User: An arginine sits amid leucines on one strand of this target, a DNA-binding helix-turn-helix protein from Coriobacteriia.

Target sequence: MSIADNIRALRIKNNLTQEEFGEIAGVSSMAVSQWENSRAVPRMGAVQKISDYFGISKGSIIEDNEMDAFIRPKNAHPIVGSKATLPLRVLGKVHAGTMTDEEVITDEIQVPEKVALSHKHAFVLEVEGDCMDRVIPDGSHVVVDPYAEPHTGSIVVVEDENYCSIMRRYYRGSQSLMLSPDSFNEAHQDVIYKDDEPIKLVGTVVWWQAAEMME

Starting 64-residue minibinder: SEEEAKREIREALRAIARAESLEEFRRGLAMNNRALRKHGAGVRIYFEALDQVDPEDLERRRRQ

Predicted starting complex, target first:
Amino acid sequence: MSIADNIRALRIKNNLTQEEFGEIAGVSSMAVSQWENSRAVPRMGAVQKISDYFGISKGSIIEDNEMDAFIRPKNAHPIVGSKATLPLRVLGKVHAGTMTDEEVITDEIQVPEKVALSHKHAFVLEVEGDCMDRVIPDGSHVVVDPYAEPHTGSIVVVEDENYCSIMRRYYRGSQSLMLSPDSFNEAHQDVIYKDDEPIKLVGTVVWWQAAEMME
Amino acid sequence: SEEEAKREIREALRAIARAESLEEFRRGLAMNNRALRKHGAGVRIYFEALDQVDPEDLERRRRQ
Repeated sequence: MSIADNIRALRIKNNLTQEEFGEIAGVSSMAVSQWENSRAVPRMGAVQKISDYFGISKGSIIEDNEMDAFIRPKNAHPIVGSKATLPLRVLGKVHAGTMTDEEVITDEIQVPEKVALSHKHAFVLEVEGDCMDRVIPDGSHVVVDPYAEPHTGSIVVVEDENYCSIMRRYYRGSQSLMLSPDSFNEAHQDVIYKDDEPIKLVGTVVWWQAAEMME
Repeated sequence: SEEEAKREIREALRAIARAESLEEFRRGLAMNNRALRKHGAGVRIYFEALDQVDPEDLERRRRQ
């Protein structure tokens, strides 16, 4: 995804107008429009404000270009500090809106060293289905940290009453929790949980990357 | 067996938790990856092993 796509996705997911997003970033609505139409790139001051407000890394806004690396080979200049990677095992699949059985998977994927070191007990799941495909495509790998505490806007994996792992956007209210798909498939529905309804949180998605054939 | 899988995974998870250098972390991670592969362990087995190693998971569960 491009920077423009990241900004648009973040704004729309949080139900913000370009003017409201601009207030968060310390810029005009026109500047946000230019960012979303790829006519301008946000300065680091604005990126910092977005990062701080939403509690996401600057990399989630700027450096989520691994899909672009194939088309525009950013790594054709390995001096960008080619980050070391470590292998994590894929322990199963997460079904975005569908029922699933646990499957044994033998694959490993390479993830950034910084991610592995920051999330020492994290593991990988393969995404199957489309309920989060505005952000995380089917076939992607997600790094899930069982100890990272989610906040509103986090992507989480939960286990439903049928023991199926599902991936959703997390929205915490004072008396309720909403788990929402983030999909181009509009048939997916939000689920609202009351405080007295148990959920089994598997973990928080702290990193994702496209299928390995996009190396 | 599942109990052997969990024992080996717990050993790897402890090595990861105790690591004080990148090399110690890489060794613990390799132990974990090897145990998971050897036993074909998935998410359930991993969590069962993790529960027996990390007391902070108990704290997280109480807040759920």

How do they meet?

Reply: All structures and outcomes here are model predictions, untested by experiment. The binder's second helix lies against that arginine, target Arg89, along with Leu86, Leu88 and Leu117. Its third helix covers target Leu91, His121, Phe123, Pro146 and Tyr147.

User: Binder Leu29 touches target Leu86 and Leu88, while binder Leu50 meets target His121, Pro146 and Tyr147. Would Leu29Val/Leu50Val help or hurt the predicted interaction?

Reply: Hurt. No reliable bound arrangement emerges. The shorter valines may underfill both patches, though either change could be responsible.

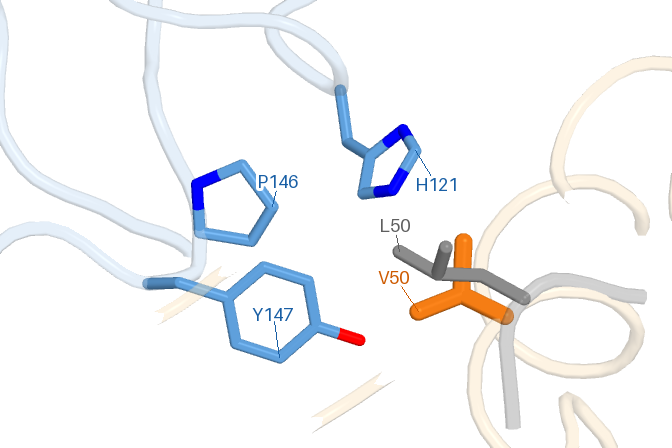
Leu50Val beside target His121, Pro146 and Tyr147, with the old side chain gray, the new one orange and target residues blue. In every panel, a dashed line is a polar contact in that particular model; the text counts only contacts that most of the models share.

User: Binder Gly42, in a loop, grazes target Leu91, and binder Val43 rests against it. Would you expect Gly42Glu/Val43Met to loosen the hold?

Reply: Yes, the modelled hold loosens, and the binder's placement becomes uncertain. Added bulk or lost glycine flexibility might disturb the start of the third helix.

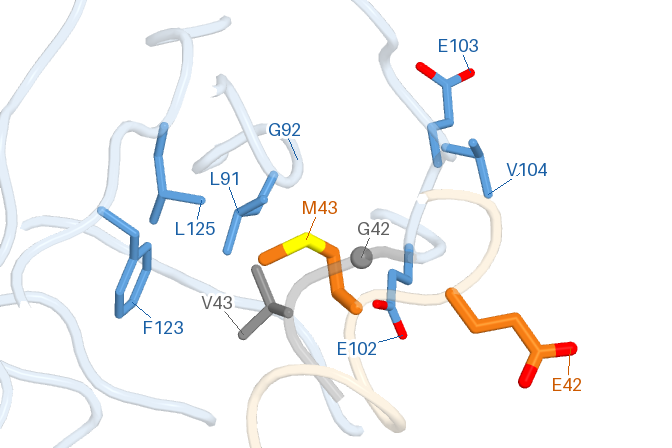
Gly42Glu/Val43Met near target Leu91, Gly92 and Phe123.

User: Back to the leucine against target Leu86 and Leu88. Briefly: Leu29Phe and predicted binding?

Reply: Impairs it. The binder finds no convincing position, perhaps because a rigid ring fits poorly between those leucines.

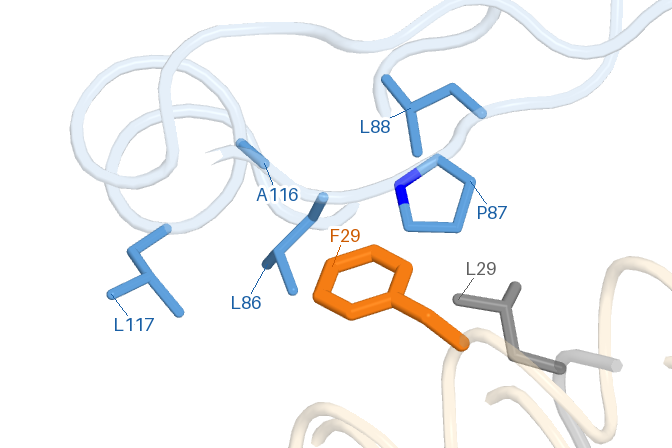
Leu29Phe beside target Leu86, Pro87 and Leu88.

User: Leu50Phe replaces the leucine on target His121, Pro146 and Tyr147. Pick the word for its predicted binding: stronger or weaker?

Reply: Weaker. The complex is poorly defined, and the ring may be too bulky here.

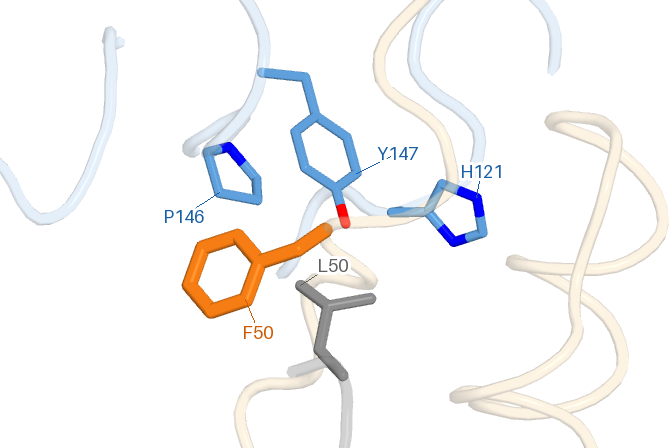
Leu50Phe beside target His121, Pro146 and Tyr147.

User: Leu58, in the binder's fourth helix, has no lasting target contact. Which direction does computed affinity move with Leu58Ala?

Reply: Upward, making this the current lead. Alanine makes no lasting contact either, so contacts at this position don't explain the gain.

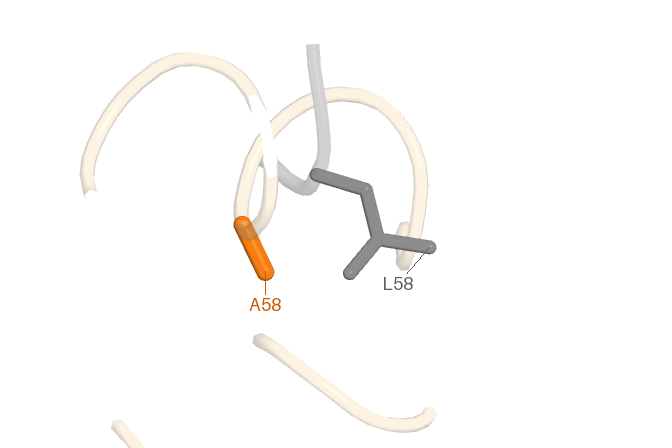
Leu58Ala, with no target residue close enough to draw.

User: In this lead, binder Arg60 forms a salt bridge with target Glu149. Would Arg60Lys help or hurt?

Reply: Neither, really, in the prediction, so arginine stays. Lysine keeps the charge but loses the bridge, suggesting that this pairing contributes little.

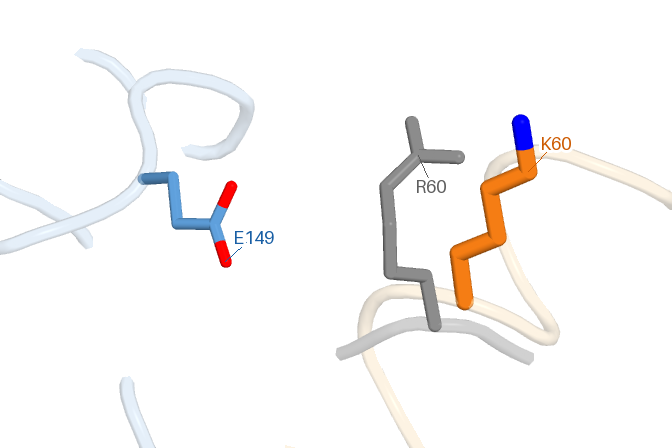
Arg60Lys near target Glu149.

User: Binder Phe25, on the second helix, nestles among target Leu86, Ala116, Leu117 and Lys120. Would you expect Phe25Leu to loosen the hold?

Reply: Yes, the predicted hold loosens greatly, leaving no dependable placement. Leucine probably cannot fill this largely hydrophobic patch as the ring does.

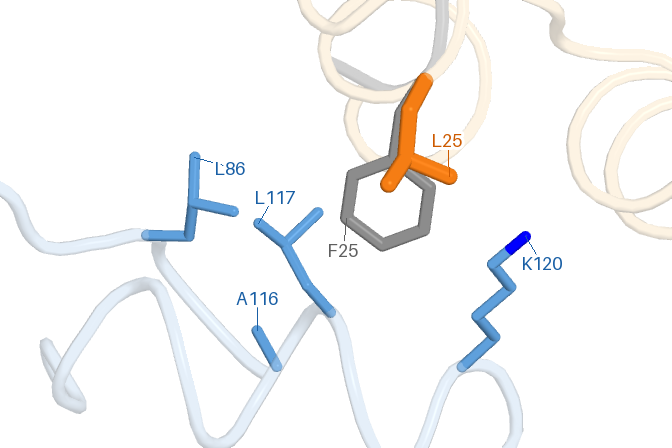
Phe25Leu among target Leu86, Ala116, Leu117 and Lys120.

User: Binder Arg37 lies against the like-charged target Arg89 and forms a salt bridge with target Glu108. Briefly: Arg37Glu and binding?

Reply: No real effect is predicted, and the lead stands. Glutamate still touches Arg89 but sits near the negative Glu108, which binder Asn33 stops touching. One repulsion may simply replace another.

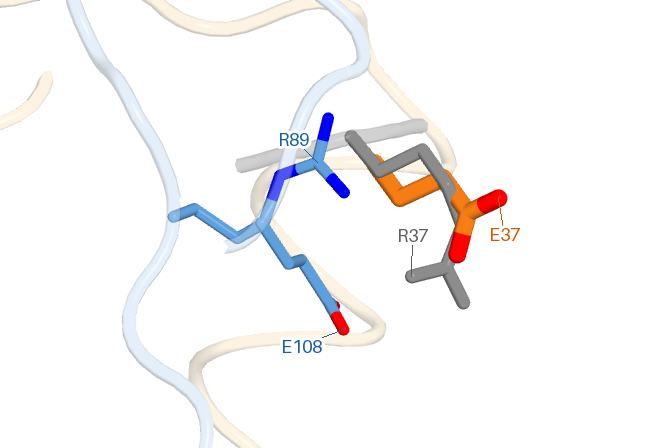
Arg37Glu beside target Arg89 and Glu108.

User: Binder Gly28 has no regular partner, while Leu29 now touches target Leu86, Pro87 and Leu88. Is the predicted binding of Gly28Ala/Leu29Val stronger or weaker?

Reply: Weaker. Ala28 gains no partner, and Val29 reaches only Leu86. Binder Arg26 and Asn33 also lose target Leu86 and Glu108, respectively. Valine's shorter reach is a plausible cause, though not an isolated one.

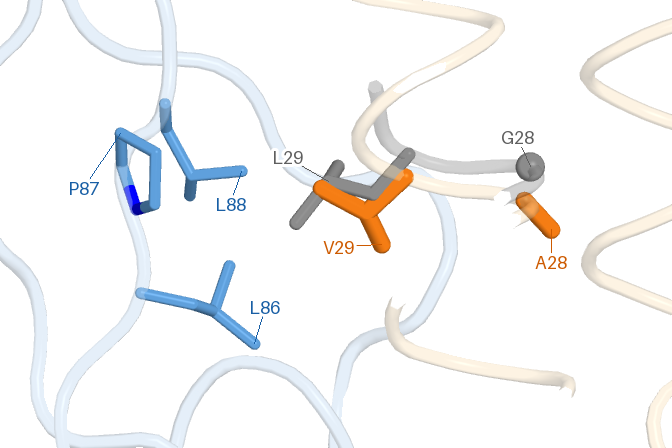
Gly28Ala/Leu29Val beside target Leu86, Pro87 and Leu88.

User: With Ala58 in place, binder Leu50 still meets target His121, Pro146 and Tyr147. Which way does Leu50Phe move affinity now?

Reply: Sharply downward, by prediction. Again no clear complex forms, consistent with a patch that cannot accommodate the ring.

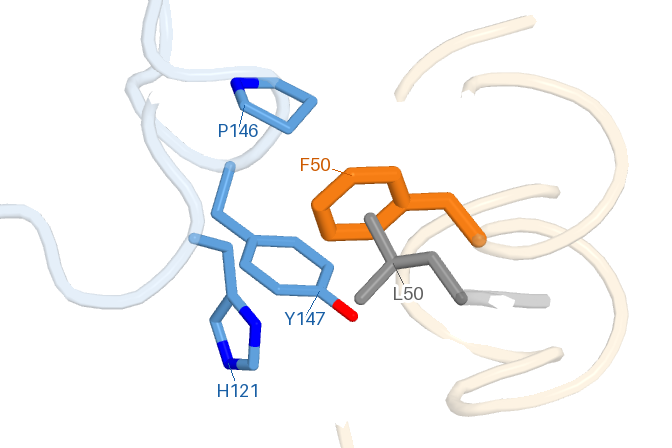
Leu50Phe with target His121, Pro146 and Tyr147.

User: Binder Phe25 and Leu29 share target Leu86 and together span Leu88 and Leu117. Would Phe25Ala/Leu29Val help or hurt the modelled interaction?

Reply: Hurt, badly. The binder has no settled position, probably because trimming both side chains strips much of the second helix's hydrophobic face.

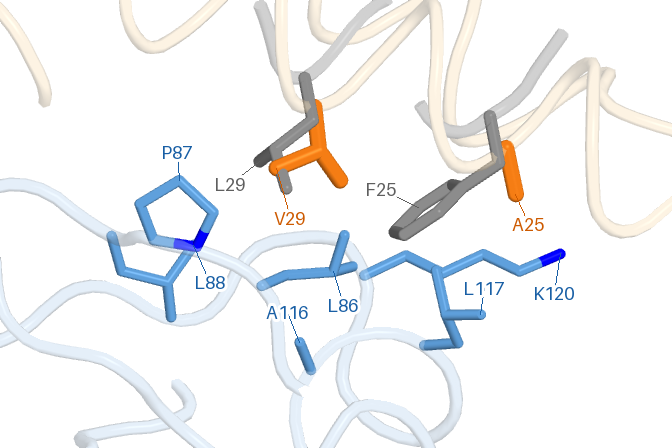
Phe25Ala/Leu29Val near target Leu86, Leu88, Leu117 and Lys120.

User: Leu50Ile keeps the size of the side chain on target His121, Pro146 and Tyr147. Would you expect a looser hold?

Reply: Yes, a far looser one is predicted, with no trustworthy arrangement. Isoleucine, like valine, branches next to the backbone. Together with phenylalanine's result, this suggests that leucine's particular shape matters.

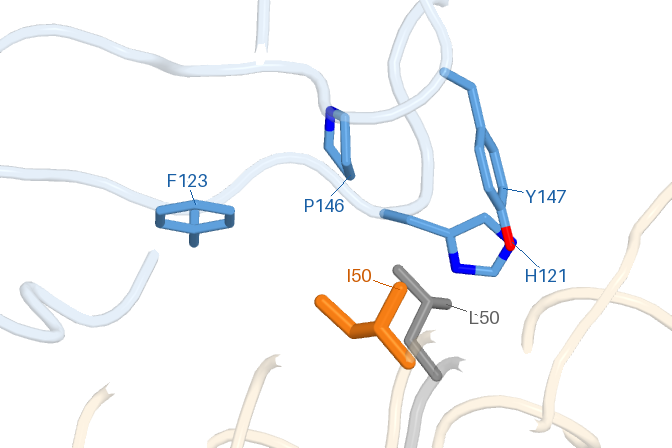
Leu50Ile beside target His121, Phe123, Pro146 and Tyr147.

User: Binder Arg37 sits by target Arg89 and Glu108, and binder Phe47, on the third helix, touches target Phe123, Pro146 and Val202. Briefly: Arg37Ala/Phe47Leu and predicted binding?

Reply: Improves it greatly, and both changes join the current lead. Ala37 only brushes Arg89, Leu47 keeps just Pro146, and binder Asn33 loses Glu108. Relief of charge repulsion or of crowding might outweigh the lost contacts, but neither change can be credited alone.

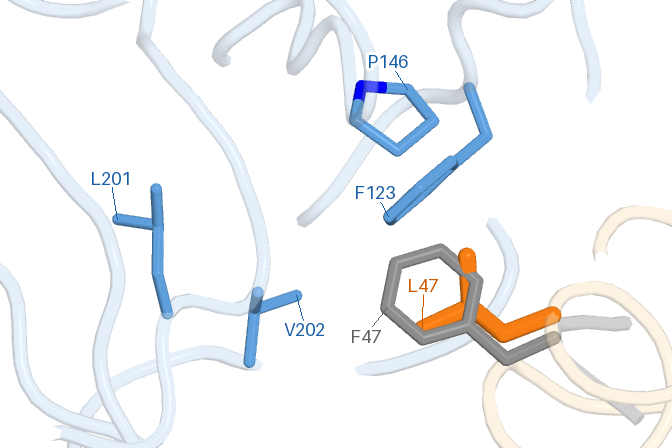
Phe47Leu near target Phe123, Pro146, Leu201 and Val202.

User: Binder Asn33 and Tyr46 hydrogen-bond to the target backbone at Pro87 and His121, respectively. The asparagine also touches target Arg89, and the tyrosine target Leu91 and Phe123. Is Asn33Ser/Tyr46Glu stronger or weaker?

Reply: Much weaker in predicted binding, with no credible docking. Serine may fall short of the backbone, while glutamate would put charge against hydrophobic residues. Their effects can't be separated.

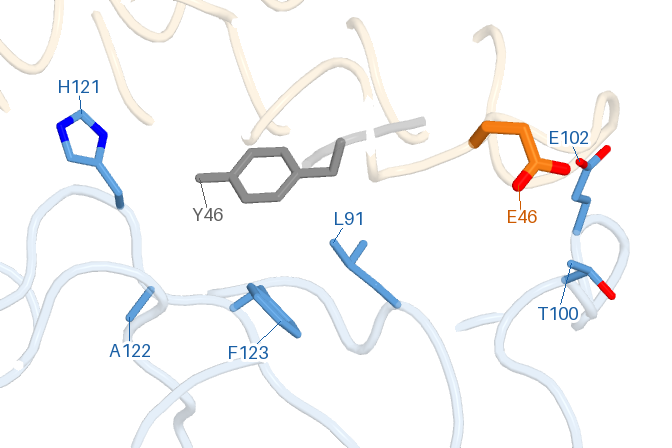
Tyr46Glu near target Leu91, His121 and Phe123.

User: Ile45, on the binder's third helix, lacks a consistent target contact. Which direction does computed affinity move with Ile45Lys?

Reply: Downward. Lysine reaches target Asp101, and binder Asn33 regains target Glu108, so the contacts leave the decline unexplained.

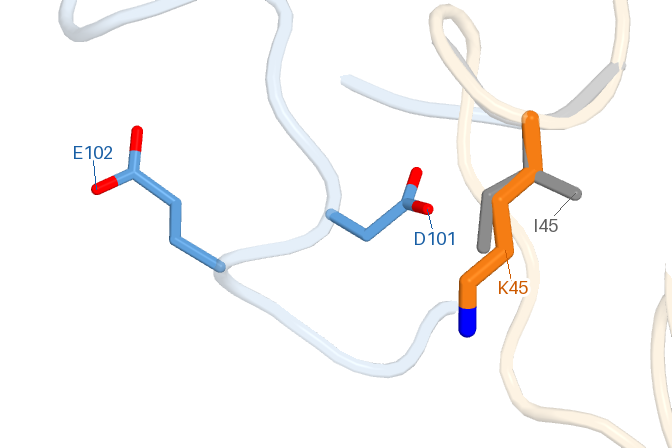
Ile45Lys near target Asp101 and Glu102.

User: Binder Arg26 leans on target Leu86 and pairs with the oppositely charged Glu113, while binder Ala37 skims target Arg89. Would Arg26Gly/Ala37Tyr help or hurt?

Reply: It is predicted to hurt. Tyr37 rests on Arg89 and binder Asn33 recovers target Glu108, but Gly26 loses both partners. The missing salt bridge or glycine's tendency to destabilize helices could be responsible, as could the tyrosine.

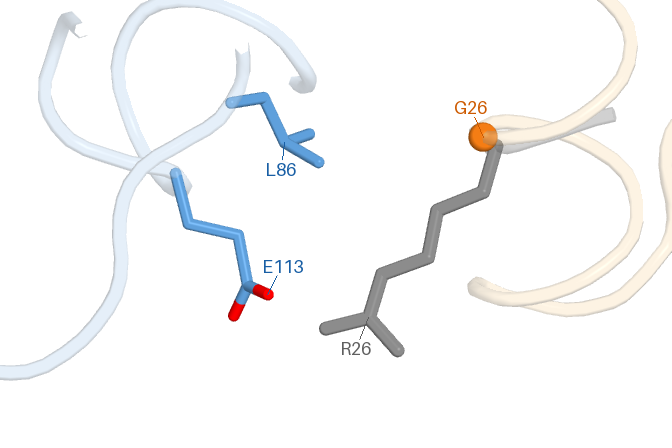
Arg26Gly beside target Leu86 and Glu113.

User: Asp54, in a binder loop, hardly reaches target Tyr147. Would you expect Asp54Met to loosen the hold?

Reply: No, it tightens the modelled hold, giving a new lead. Methionine lies against Tyr147, which gains hydrogen bonds from binder Asp51 and the Leu50 backbone. Binder Arg61 leaves that tyrosine, and binder Arg60 settles against target Glu149. A flexible, nonpolar side chain probably suits the ring better than a short, charged one.

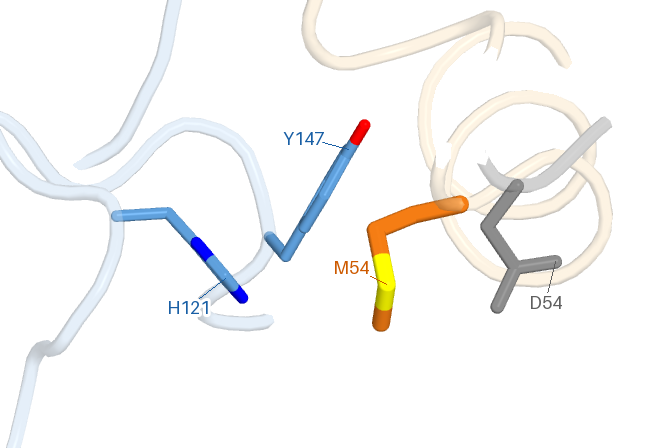
Asp54Met beside target His121 and Tyr147.

User: Arg61, on the binder's fourth helix, touches target Pro146 and Leu201 and hydrogen-bonds to the latter's backbone. Ile16, on its first helix, meets target Lys120. Is the predicted binding of Ile16Asp/Arg61Phe stronger or weaker?

Reply: Weaker. Asp16 only grazes target Lys120 and His121. Phe61 adds target Tyr147, Ala148 and Gly203 but loses the hydrogen bond, and binder Arg60 packs less against target Glu149. Losses at either changed position may outweigh the ring's broader contact.

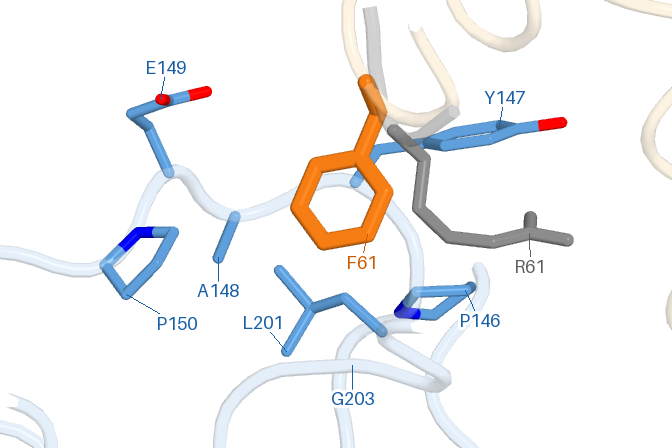
Arg61Phe near target Pro146, Tyr147, Ala148, Leu201 and Gly203.

User: Which variant comes out best overall?

Reply: Arg37Ala/Phe47Leu/Asp54Met/Leu58Ala, which has a confidently modelled interface and is predicted to bind far better than the start.

Its sequence: SEEEAKREIREALRAIARAESLEEFRRGLAMNNRALAKHGAGVRIYLEALDQVMPEDAERRRRQ

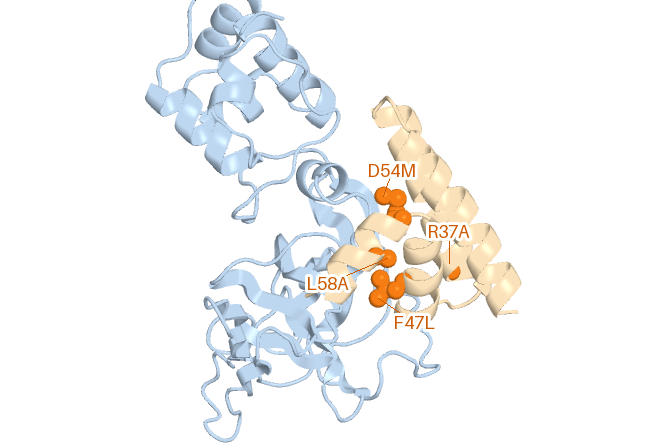
The final complex, with the target pale blue, the binder pale orange and side chains that differ from the start as orange spheres.

User: What does this target want from a binder?

Reply: The predictions favor closely fitted hydrophobic side chains on two binder helices. The second needs aromatic Phe25 and aliphatic Leu29 over the patch around target Leu86. The third needs Leu50 against target His121, Pro146 and Tyr147, with nonpolar binder Met54 extending the cover of that tyrosine.

On evidence from paired changes only, they also favor a small, neutral binder Ala37 with Leu47, and keeping Ile16, Gly42, Val43, the Arg26 salt bridge, and the hydrogen bonds from Asn33, Tyr46 and Arg61 to the target backbone.

They argue against shrinking binder Phe25, putting rings at 29 or 50, branching next to the backbone at 50, or placing lysine at 45. Extra contacts alone do not ensure better predicted binding.